# A nanobody against a CARDB domain-containing protein

The surface this nanobody covers is a patch of β-strands and adjoining loops on a CARDB domain-containing protein from Brevibacillus. It mixes hydrophobic side chains with threonine, asparagine and arginine. All structures and outcomes described here are model predictions, untested by experiment.

Target sequence: MSERKHRTQIVRTTGILQNNLGVALTAHLDLVNLNNDPVEVRVQVLNWGNAVTQTNPVSTLLDITQTLLGNTRMAFNATVPASFHYEVRLSVGCNNDSEGDNVLLTTYGRTAVGGGQVVGLSVLDSQFQTVTVESCF

Starting nanobody: QVQLVESGGGLVQPGGSLRLSCAASGFTFSNADVNWYRQVPGQGLEWVTSILASGRTFYADSVKGRFTVSRDNPKSTVSLQMNSLKPEDTGVYYCMAFDTVPDDRFHWGQGTQVTVSS

Backbone model:
Amino acid sequence: MSERKHRTQIVRTTGILQNNLGVALTAHLDLVNLNNDPVEVRVQVLNWGNAVTQTNPVSTLLDITQTLLGNTRMAFNATVPASFHYEVRLSVGCNNDSEGDNVLLTTYGRTAVGGGQVVGLSVLDSQFQTVTVESCF
Amino acid sequence: QVQLVESGGGLVQPGGSLRLSCAASGFTFSNADVNWYRQVPGQGLEWVTSILASGRTFYADSVKGRFTVSRDNPKSTVSLQMNSLKPEDTGVYYCMAFDTVPDDRFHWGQGTQVTVSS
Repeated sequence: MSERKHRTQIVRTTGILQNNLGVALTAHLDLVNLNNDPVEVRVQVLNWGNAVTQTNPVSTLLDITQTLLGNTRMAFNATVPASFHYEVRLSVGCNNDSEGDNVLLTTYGRTAVGGGQVVGLSVLDSQFQTVTVESCF
Repeated sequence: QVQLVESGGGLVQPGGSLRLSCAASGFTFSNADVNWYRQVPGQGLEWVTSILASGRTFYADSVKGRFTVSRDNPKSTVSLQMNSLKPEDTGVYYCMAFDTVPDDRFHWGQGTQVTVSS
């Protein structure tokens, strides 16, 4: 009897951030693929709302699946309404390769003119938490 | 060349209505998020409303229920219907847009003045 292996997907997340007082206009997502080969990436910015307790995201602020060429940087931007809680997620492919380890993401909140970074909304790649889900995208 | 042009501002009495428009050119409008901000004299820039490329909308608490944002992708325009206007809604209204995929620049209009007074 052949075994069907359920492929798990590695998701990397900021956890919950808040655009308190609207100090940021957008969330900027900066990705780099340090592999030689292209990888499929999914970037999400999830709206968790303003309630004290929230089950599941209220809505989605960004959800893009994109092929990211080898040795290539790409950026994405999402609207982040003032005072909303949000979460940034990165997912990389579902194959049995380690290419996901070589895709790095930094996110930061950006101010109006000049796109200045908001310190409290900046998350470096090493600060993302890794979670495992049972199904791929 | 990317351009955003606001129109529709003016003087209105409290309780009145105005409809602002933001006309866009020079980028793929259907992929863009569009935001409205206002600048009140002596205060910083205040977020008013957003309409995402998906069509999903968000409103600041101060305008919820009174303002409605909409988009017309074939015409590359966003409209802001402002009802039940109050003196505290006075300010310069700006639209801002960005493409959600590889564009590091915010695109701003020149602004349109809204004045609510007796």

Residues are numbered sequentially along each chain, without an antibody numbering scheme. Every substitution is made in the nanobody, and each trial is built on and compared with the running best, initially the starting design.

## Trial 1

With p.Val101Ile + p.Asp103Glu, the design ranks about level, and neither substitution is kept. In CDR3, the longer Ile101 reaches target Ile64, while Glu103 lacks the backbone hydrogen bond that Asp103 makes to target Asn77. Nanobody Asp104 gains a salt bridge to target Arg110, but nanobody Thr100 leaves target Leu62. Gains and losses may cancel.

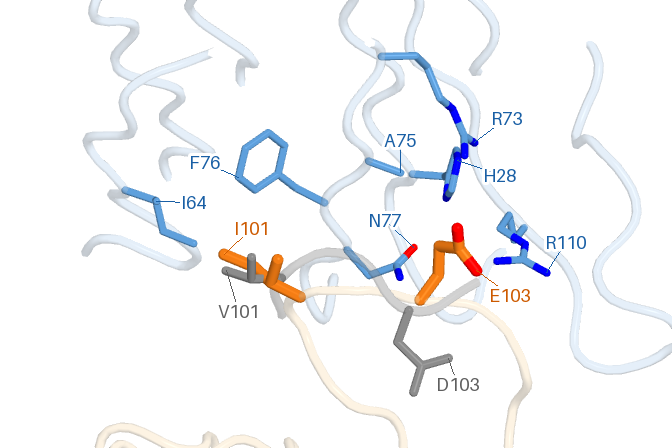
Substitutions p.Val101Ile + p.Asp103Glu near target Ile64 and Asn77, with old side chains gray, new ones orange and target residues blue. The close-ups each come from a single predicted structure, whose polar contacts are dashed; the description keeps to bonds found in a majority of the models.

## Trial 2

The combination p.Leu52Glu + p.Arg56Pro + p.Phe98Tyr ranks far lower and is dropped. No reliable binding mode is predicted. In the running best, CDR2 residue Leu52 lies against target Leu61 and Thr79, Arg56 meets target Ser59, and CDR3 residue Phe98 covers target Thr26 and Asn77 through Thr79. A charge beside leucine, a backbone-restricting proline or an added hydroxyl could each be responsible.

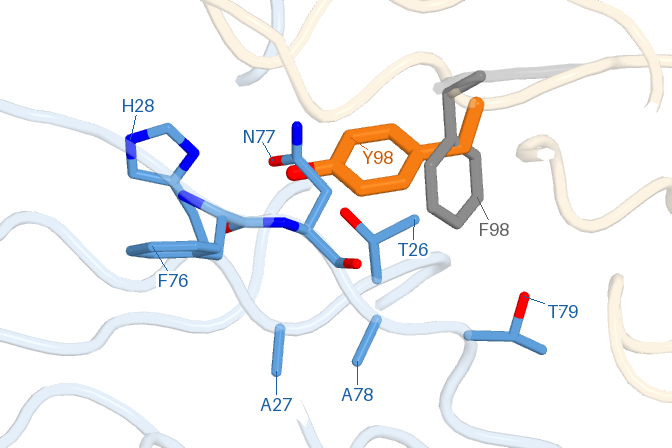
Substitution p.Phe98Tyr, overlaid on the earlier pose, near target Thr26, Asn77 and Thr79.

## Trial 3

On its own, p.Asn35Lys ranks far lower and is discarded. Asn35, in CDR1, only grazes target Thr79, yet the lysine variant cannot be placed with confidence. There may be too little room here for a long, charged side chain.

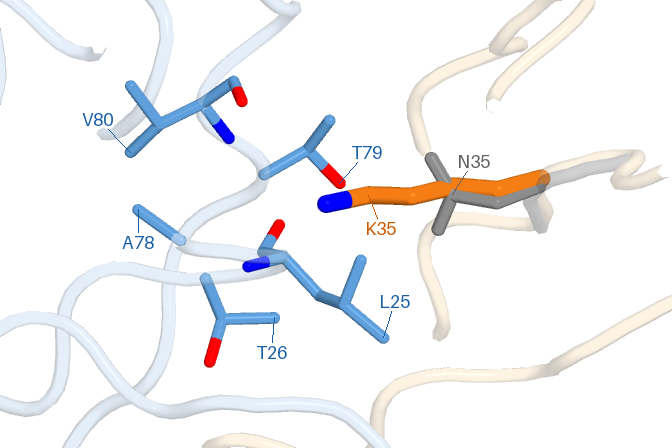
Substitution p.Asn35Lys, overlaid on the earlier pose, near target Leu25 and Thr79.

## Trial 4

The variant p.Asn35Arg + p.Phe98Leu + p.Asp99Tyr also ranks far lower and is set aside. Its placement is uncertain. Arginine repeats the long positive side chain near target Thr79, leucine removes the ring over target Thr26, and tyrosine adds bulk where CDR3 skims target Asn77. Their effects cannot be separated.

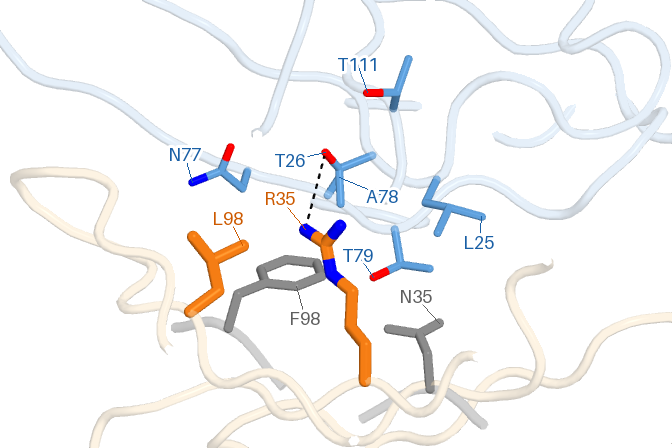
Substitutions p.Asn35Arg + p.Phe98Leu near target Thr26, Asn77 and Thr79.

## Trial 5

Introducing p.Asp33Phe + p.Phe58Trp + p.Asp103Asn gives a design that ranks lower and is not kept. The model finds no dependable pose. Phenylalanine cannot reproduce the hydrogen bonds from CDR1 residue Asp33 to the backbone and side chain of target Thr79. Tryptophan might also crowd target Leu61, Pro81 and Phe84, which CDR2 residue Phe58 touches. The effect of neutralizing Asp103 is unresolved.

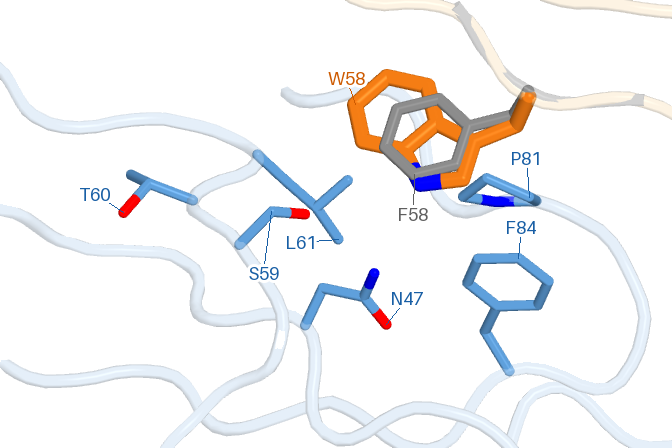
Substitution p.Phe58Trp, overlaid on the earlier pose, near target Leu61, Pro81 and Phe84.

## Trial 6

The pair p.Asp99His + p.Arg105Gly ranks far higher and becomes the running best. Where Asp99 only brushes target Asn77, His99 hydrogen-bonds to it through its backbone. Position 105 has no stable target contact before or after. Nanobody Val101 now meets target Met74, and nanobody Asp103 gains a hydrogen bond to target Asn77. These indirect gains suggest that CDR3 settles into a better shape, though neither substitution can be credited alone.

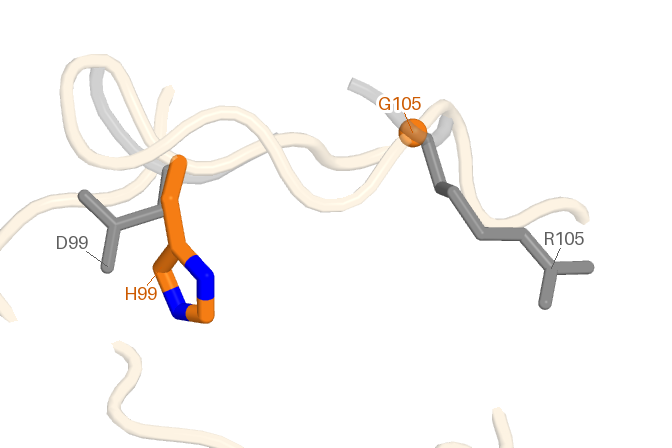
Substitutions p.Asp99His + p.Arg105Gly, with no target residue close enough to be drawn.

## Trial 7

The single substitution p.Asp33His ranks far lower and is rejected. No trustworthy complex emerges. Histidine can form hydrogen bonds, but its ring probably cannot match the fit of the compact carboxylate against target Thr79. This agrees with the earlier variant carrying phenylalanine here.

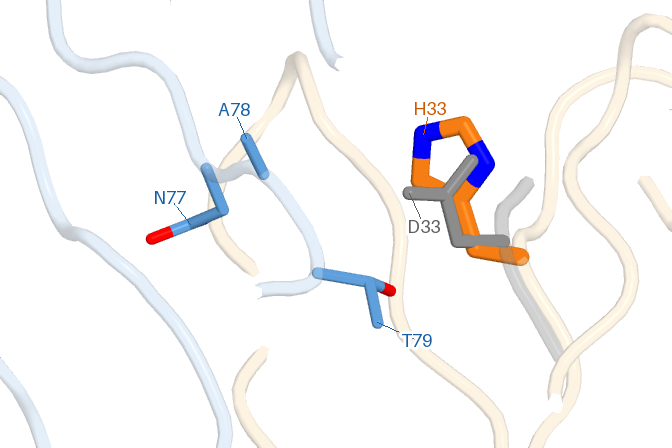
Substitution p.Asp33His beside target Asn77, Ala78 and Thr79.

## Trial 8

With p.Phe98Trp alone, the design ranks far lower, so Phe98 stays. The predicted pose is unreliable. The space over target Thr26 and Asn77 through Thr79 accommodates a phenyl ring but may be too tight for the larger indole.

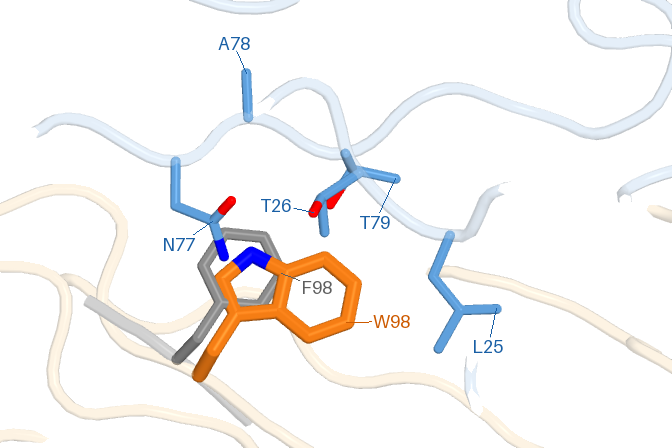
Substitution p.Phe98Trp near target Thr26, Asn77 and Thr79.

## Trial 9

Together, p.Phe98Leu + p.Thr100Leu rank far lower and are not retained. Leu98 touches the same target residues as phenylalanine, but Leu100 sits loosely, lacking both Thr100's packing against target Leu62 and its main-chain hydrogen bond with target Asn77. Nanobody Asn35 gains a hydrogen bond to target Thr79, while nanobody Asp33 loses its bond to that residue's backbone and Leu52 loses its contact there. The interface appears to shift.

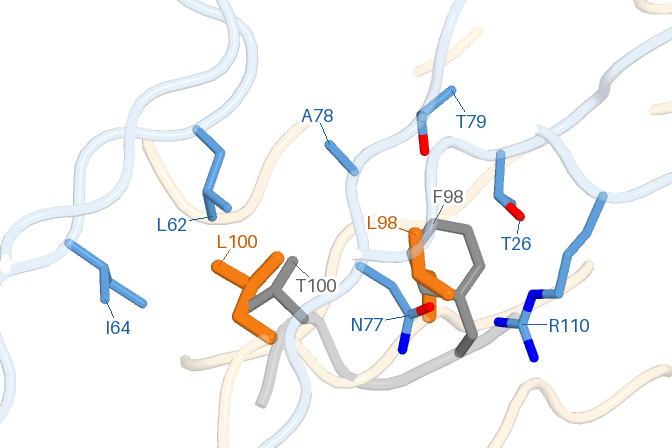
Substitutions p.Phe98Leu + p.Thr100Leu near target Thr26, Leu62 and Asn77.

## Trial 10

The set p.Asn35Thr + p.Leu52Gln + p.Phe58Tyr ranks far lower and is abandoned. The model cannot settle on a pose. Both CDR2 substitutions bring polar groups toward target Leu61, which may be costly, but the branched Thr35 near target Thr79 could also contribute.

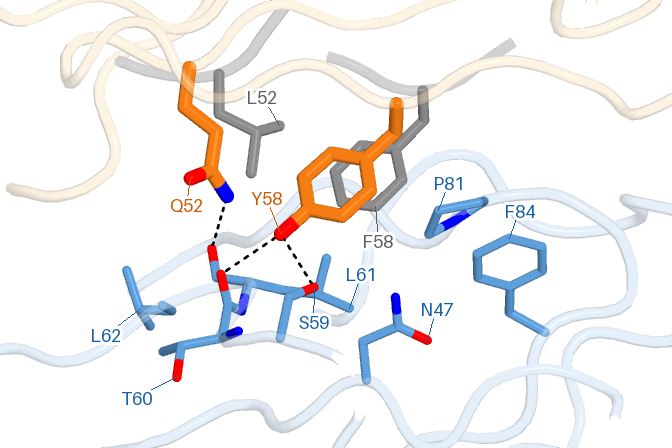
Substitutions p.Leu52Gln + p.Phe58Tyr near target Leu61, Pro81 and Phe84.

## Trial 11

Substitution p.Thr100Ile leaves the ranking essentially unchanged and is not adopted. Isoleucine preserves the contact with target Leu62 and the main-chain hydrogen bond with target Asn77, although neighboring Val101 loses touch with target Ile64. The threonine hydroxyl therefore seems dispensable.

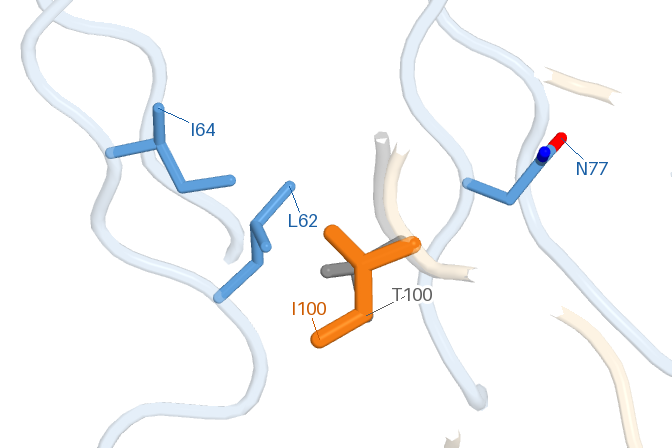
Substitution p.Thr100Ile near target Leu62, Ile64 and Asn77.

## Trial 12

With p.Pro102Gly, the design ranks higher and becomes the running best. Pro102, in CDR3, makes only glancing contact with target Ala75. The backbone of Gly102 hydrogen-bonds to the backbone of target Ala75 and also to target Asn77. Glycine supplies the amide hydrogen and flexibility that proline lacks, which plausibly explains the gain. Nanobody Asp103 trades contacts with target His28 and Asn77 for a salt bridge to target Arg73, and nanobody Asn35 hydrogen-bonds to target Thr79.

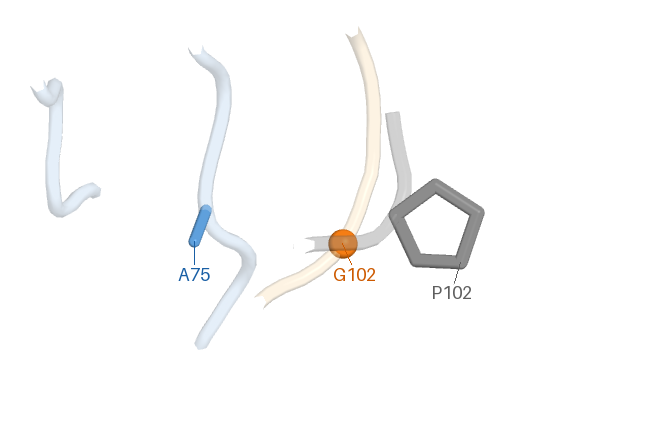
Substitution p.Pro102Gly beside target Ala75.

## Trial 13

The combination p.Arg56Leu + p.Phe58Leu + p.Thr100Leu ranks higher, and all three enter the running best. Leu56 maintains the contact with target Ser59, while Leu58 keeps target Pro81 but gives up Leu61 and Phe84. Leu100 retains the main-chain bond with target Asn77 and spans target Leu62 and Ile64. That hydrophobic match may help, although it is not isolated. Leu100 is evidently acceptable in this setting, which casts suspicion on Leu98 in trial 9.

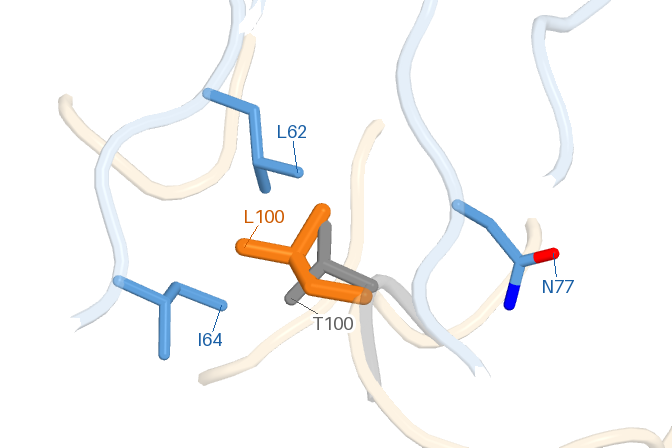
Substitution p.Thr100Leu near target Leu62, Ile64 and Asn77.

## Trial 14

The variant p.His99Leu + p.Leu100Asn + p.Gly105Pro ranks lower and is dropped. Leu99 preserves the backbone bond to target Asn77, Asn100 adds a hydrogen bond to that residue's backbone, and Pro105 comes to rest against it. However, position 100 loses target Ile64, and nanobody Asn35, Met96 and Val101 lose contacts with target Thr79, Leu25 and Met74, respectively. These losses may outweigh the additions, which include contacts with target Ala112 and Gly115.

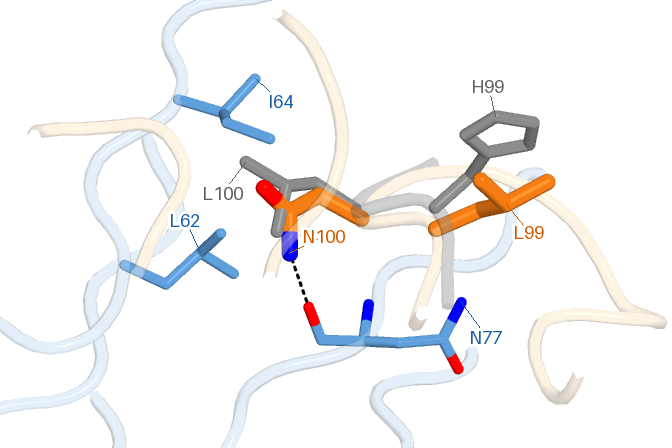
Substitutions p.His99Leu + p.Leu100Asn near target Leu62, Ile64 and Asn77.

## Trial 15

The pair p.Phe98Val + p.Phe106Tyr ranks on a par with the running best, which stands. Val98 keeps target Thr26 and Asn77 but no longer reaches Ala78 or Thr79. In CDR3, Tyr106 retains target Leu25 and exchanges contacts with target Thr26 and Arg110 for a hydrogen bond to the backbone of target Thr111. That bond may offset the smaller side chain. Position 98 can thus do without a ring, at least in this pairing.

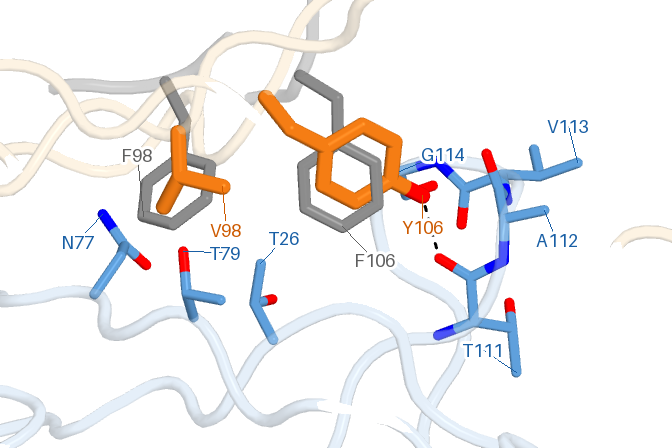
Substitutions p.Phe98Val + p.Phe106Tyr near target Thr26, Asn77 and Thr111.

## Trial 16

With p.Ser50Asn + p.Phe98Leu, the design ranks far lower, and both are discarded. Position 50, in CDR2, remains marginal to target Thr79, and Leu98 keeps the same neighbors as phenylalanine. As in trial 9, nanobody Asp33 loses its bond to the backbone of target Thr79 and nanobody Leu52 parts from that residue. Framework Trp47 also loses target Ala82. The recurrence suggests that Leu98 disturbs the fit around target Thr79, though it is never tested alone.

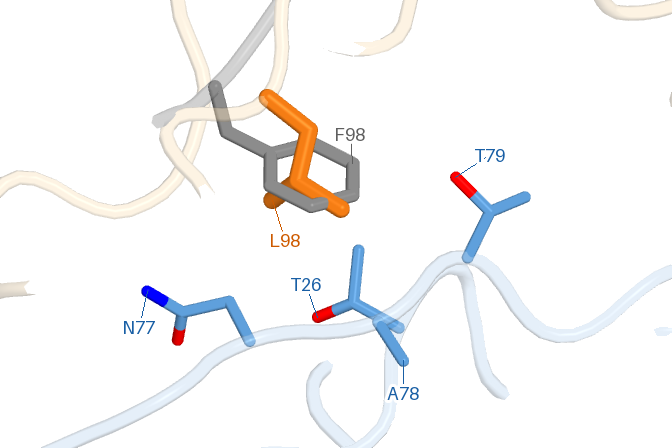
Substitution p.Phe98Leu near target Thr26, Asn77 and Thr79.

## Trial 17

The set p.Leu52Asp + p.Phe98Asn + p.Leu100Phe ranks far lower and is not kept. Asp52 leaves target Leu61 and Thr79, and Phe100 holds target Leu62 but loses Ile64. Asn98 adds hydrogen bonds to target Thr79 and the backbone of target Asn77, while nanobody Asp33 again loses its bond to the backbone of target Thr79. The new polar contacts apparently fail to compensate.

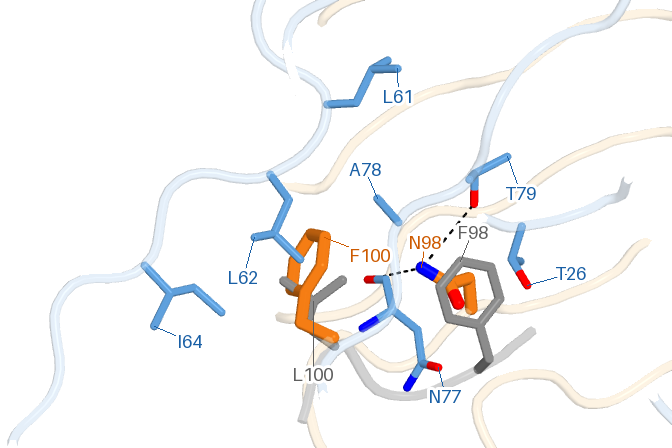
Substitutions p.Phe98Asn + p.Leu100Phe near target Leu62, Asn77 and Thr79.

## The final design

The best design overall comes from trial 13 and carries p.Arg56Leu + p.Phe58Leu + p.Asp99His + p.Thr100Leu + p.Pro102Gly + p.Arg105Gly. It ranks far higher than the start, and its interface is predicted with confidence.

Final nanobody: QVQLVESGGGLVQPGGSLRLSCAASGFTFSNADVNWYRQVPGQGLEWVTSILASGLTLYADSVKGRFTVSRDNPKSTVSLQMNSLKPEDTGVYYCMAFHLVGDDGFHWGQGTQVTVSS

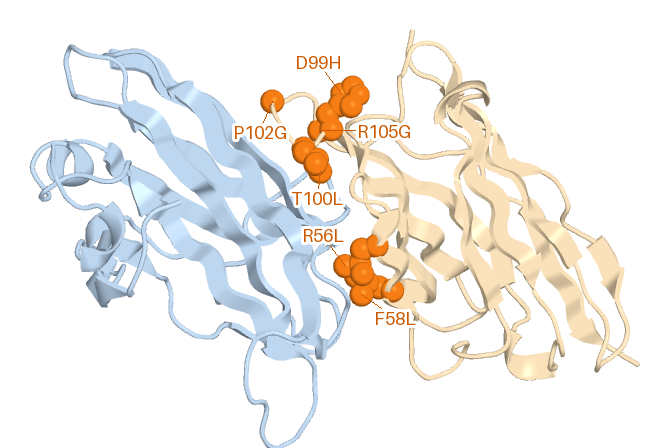
The final complex, with the target pale blue, the nanobody pale orange and side chains that differ from the start as orange spheres.

## What this target wants from a binder

The predictions favor a CDR3 whose backbone hydrogen-bonds along target Ala75 and Asn77, with glycine at nanobody position 102 and the His99 and Gly105 pair. Nanobody Leu100 suits target Leu62 and Ile64, while nanobody Asp103 complements target Arg73.

Around target Thr79, they favor the nanobody's small polar Asp33 and Asn35, flanked by hydrophobic Leu52 and Phe98. Valine at 98 is tolerated alongside Tyr106. Nanobody Tyr37, Met96, Phe106 and Trp108 cover target Leu25, while nanobody Trp47 and Leu58 cover target Pro81.

In the nanobody, the predictions argue against rings at 33, long positive side chains at 35, tryptophan at 98 and proline at 102. Leucine at 98 and polar residues at 52 also look unfavorable, although that evidence comes only from combined substitutions.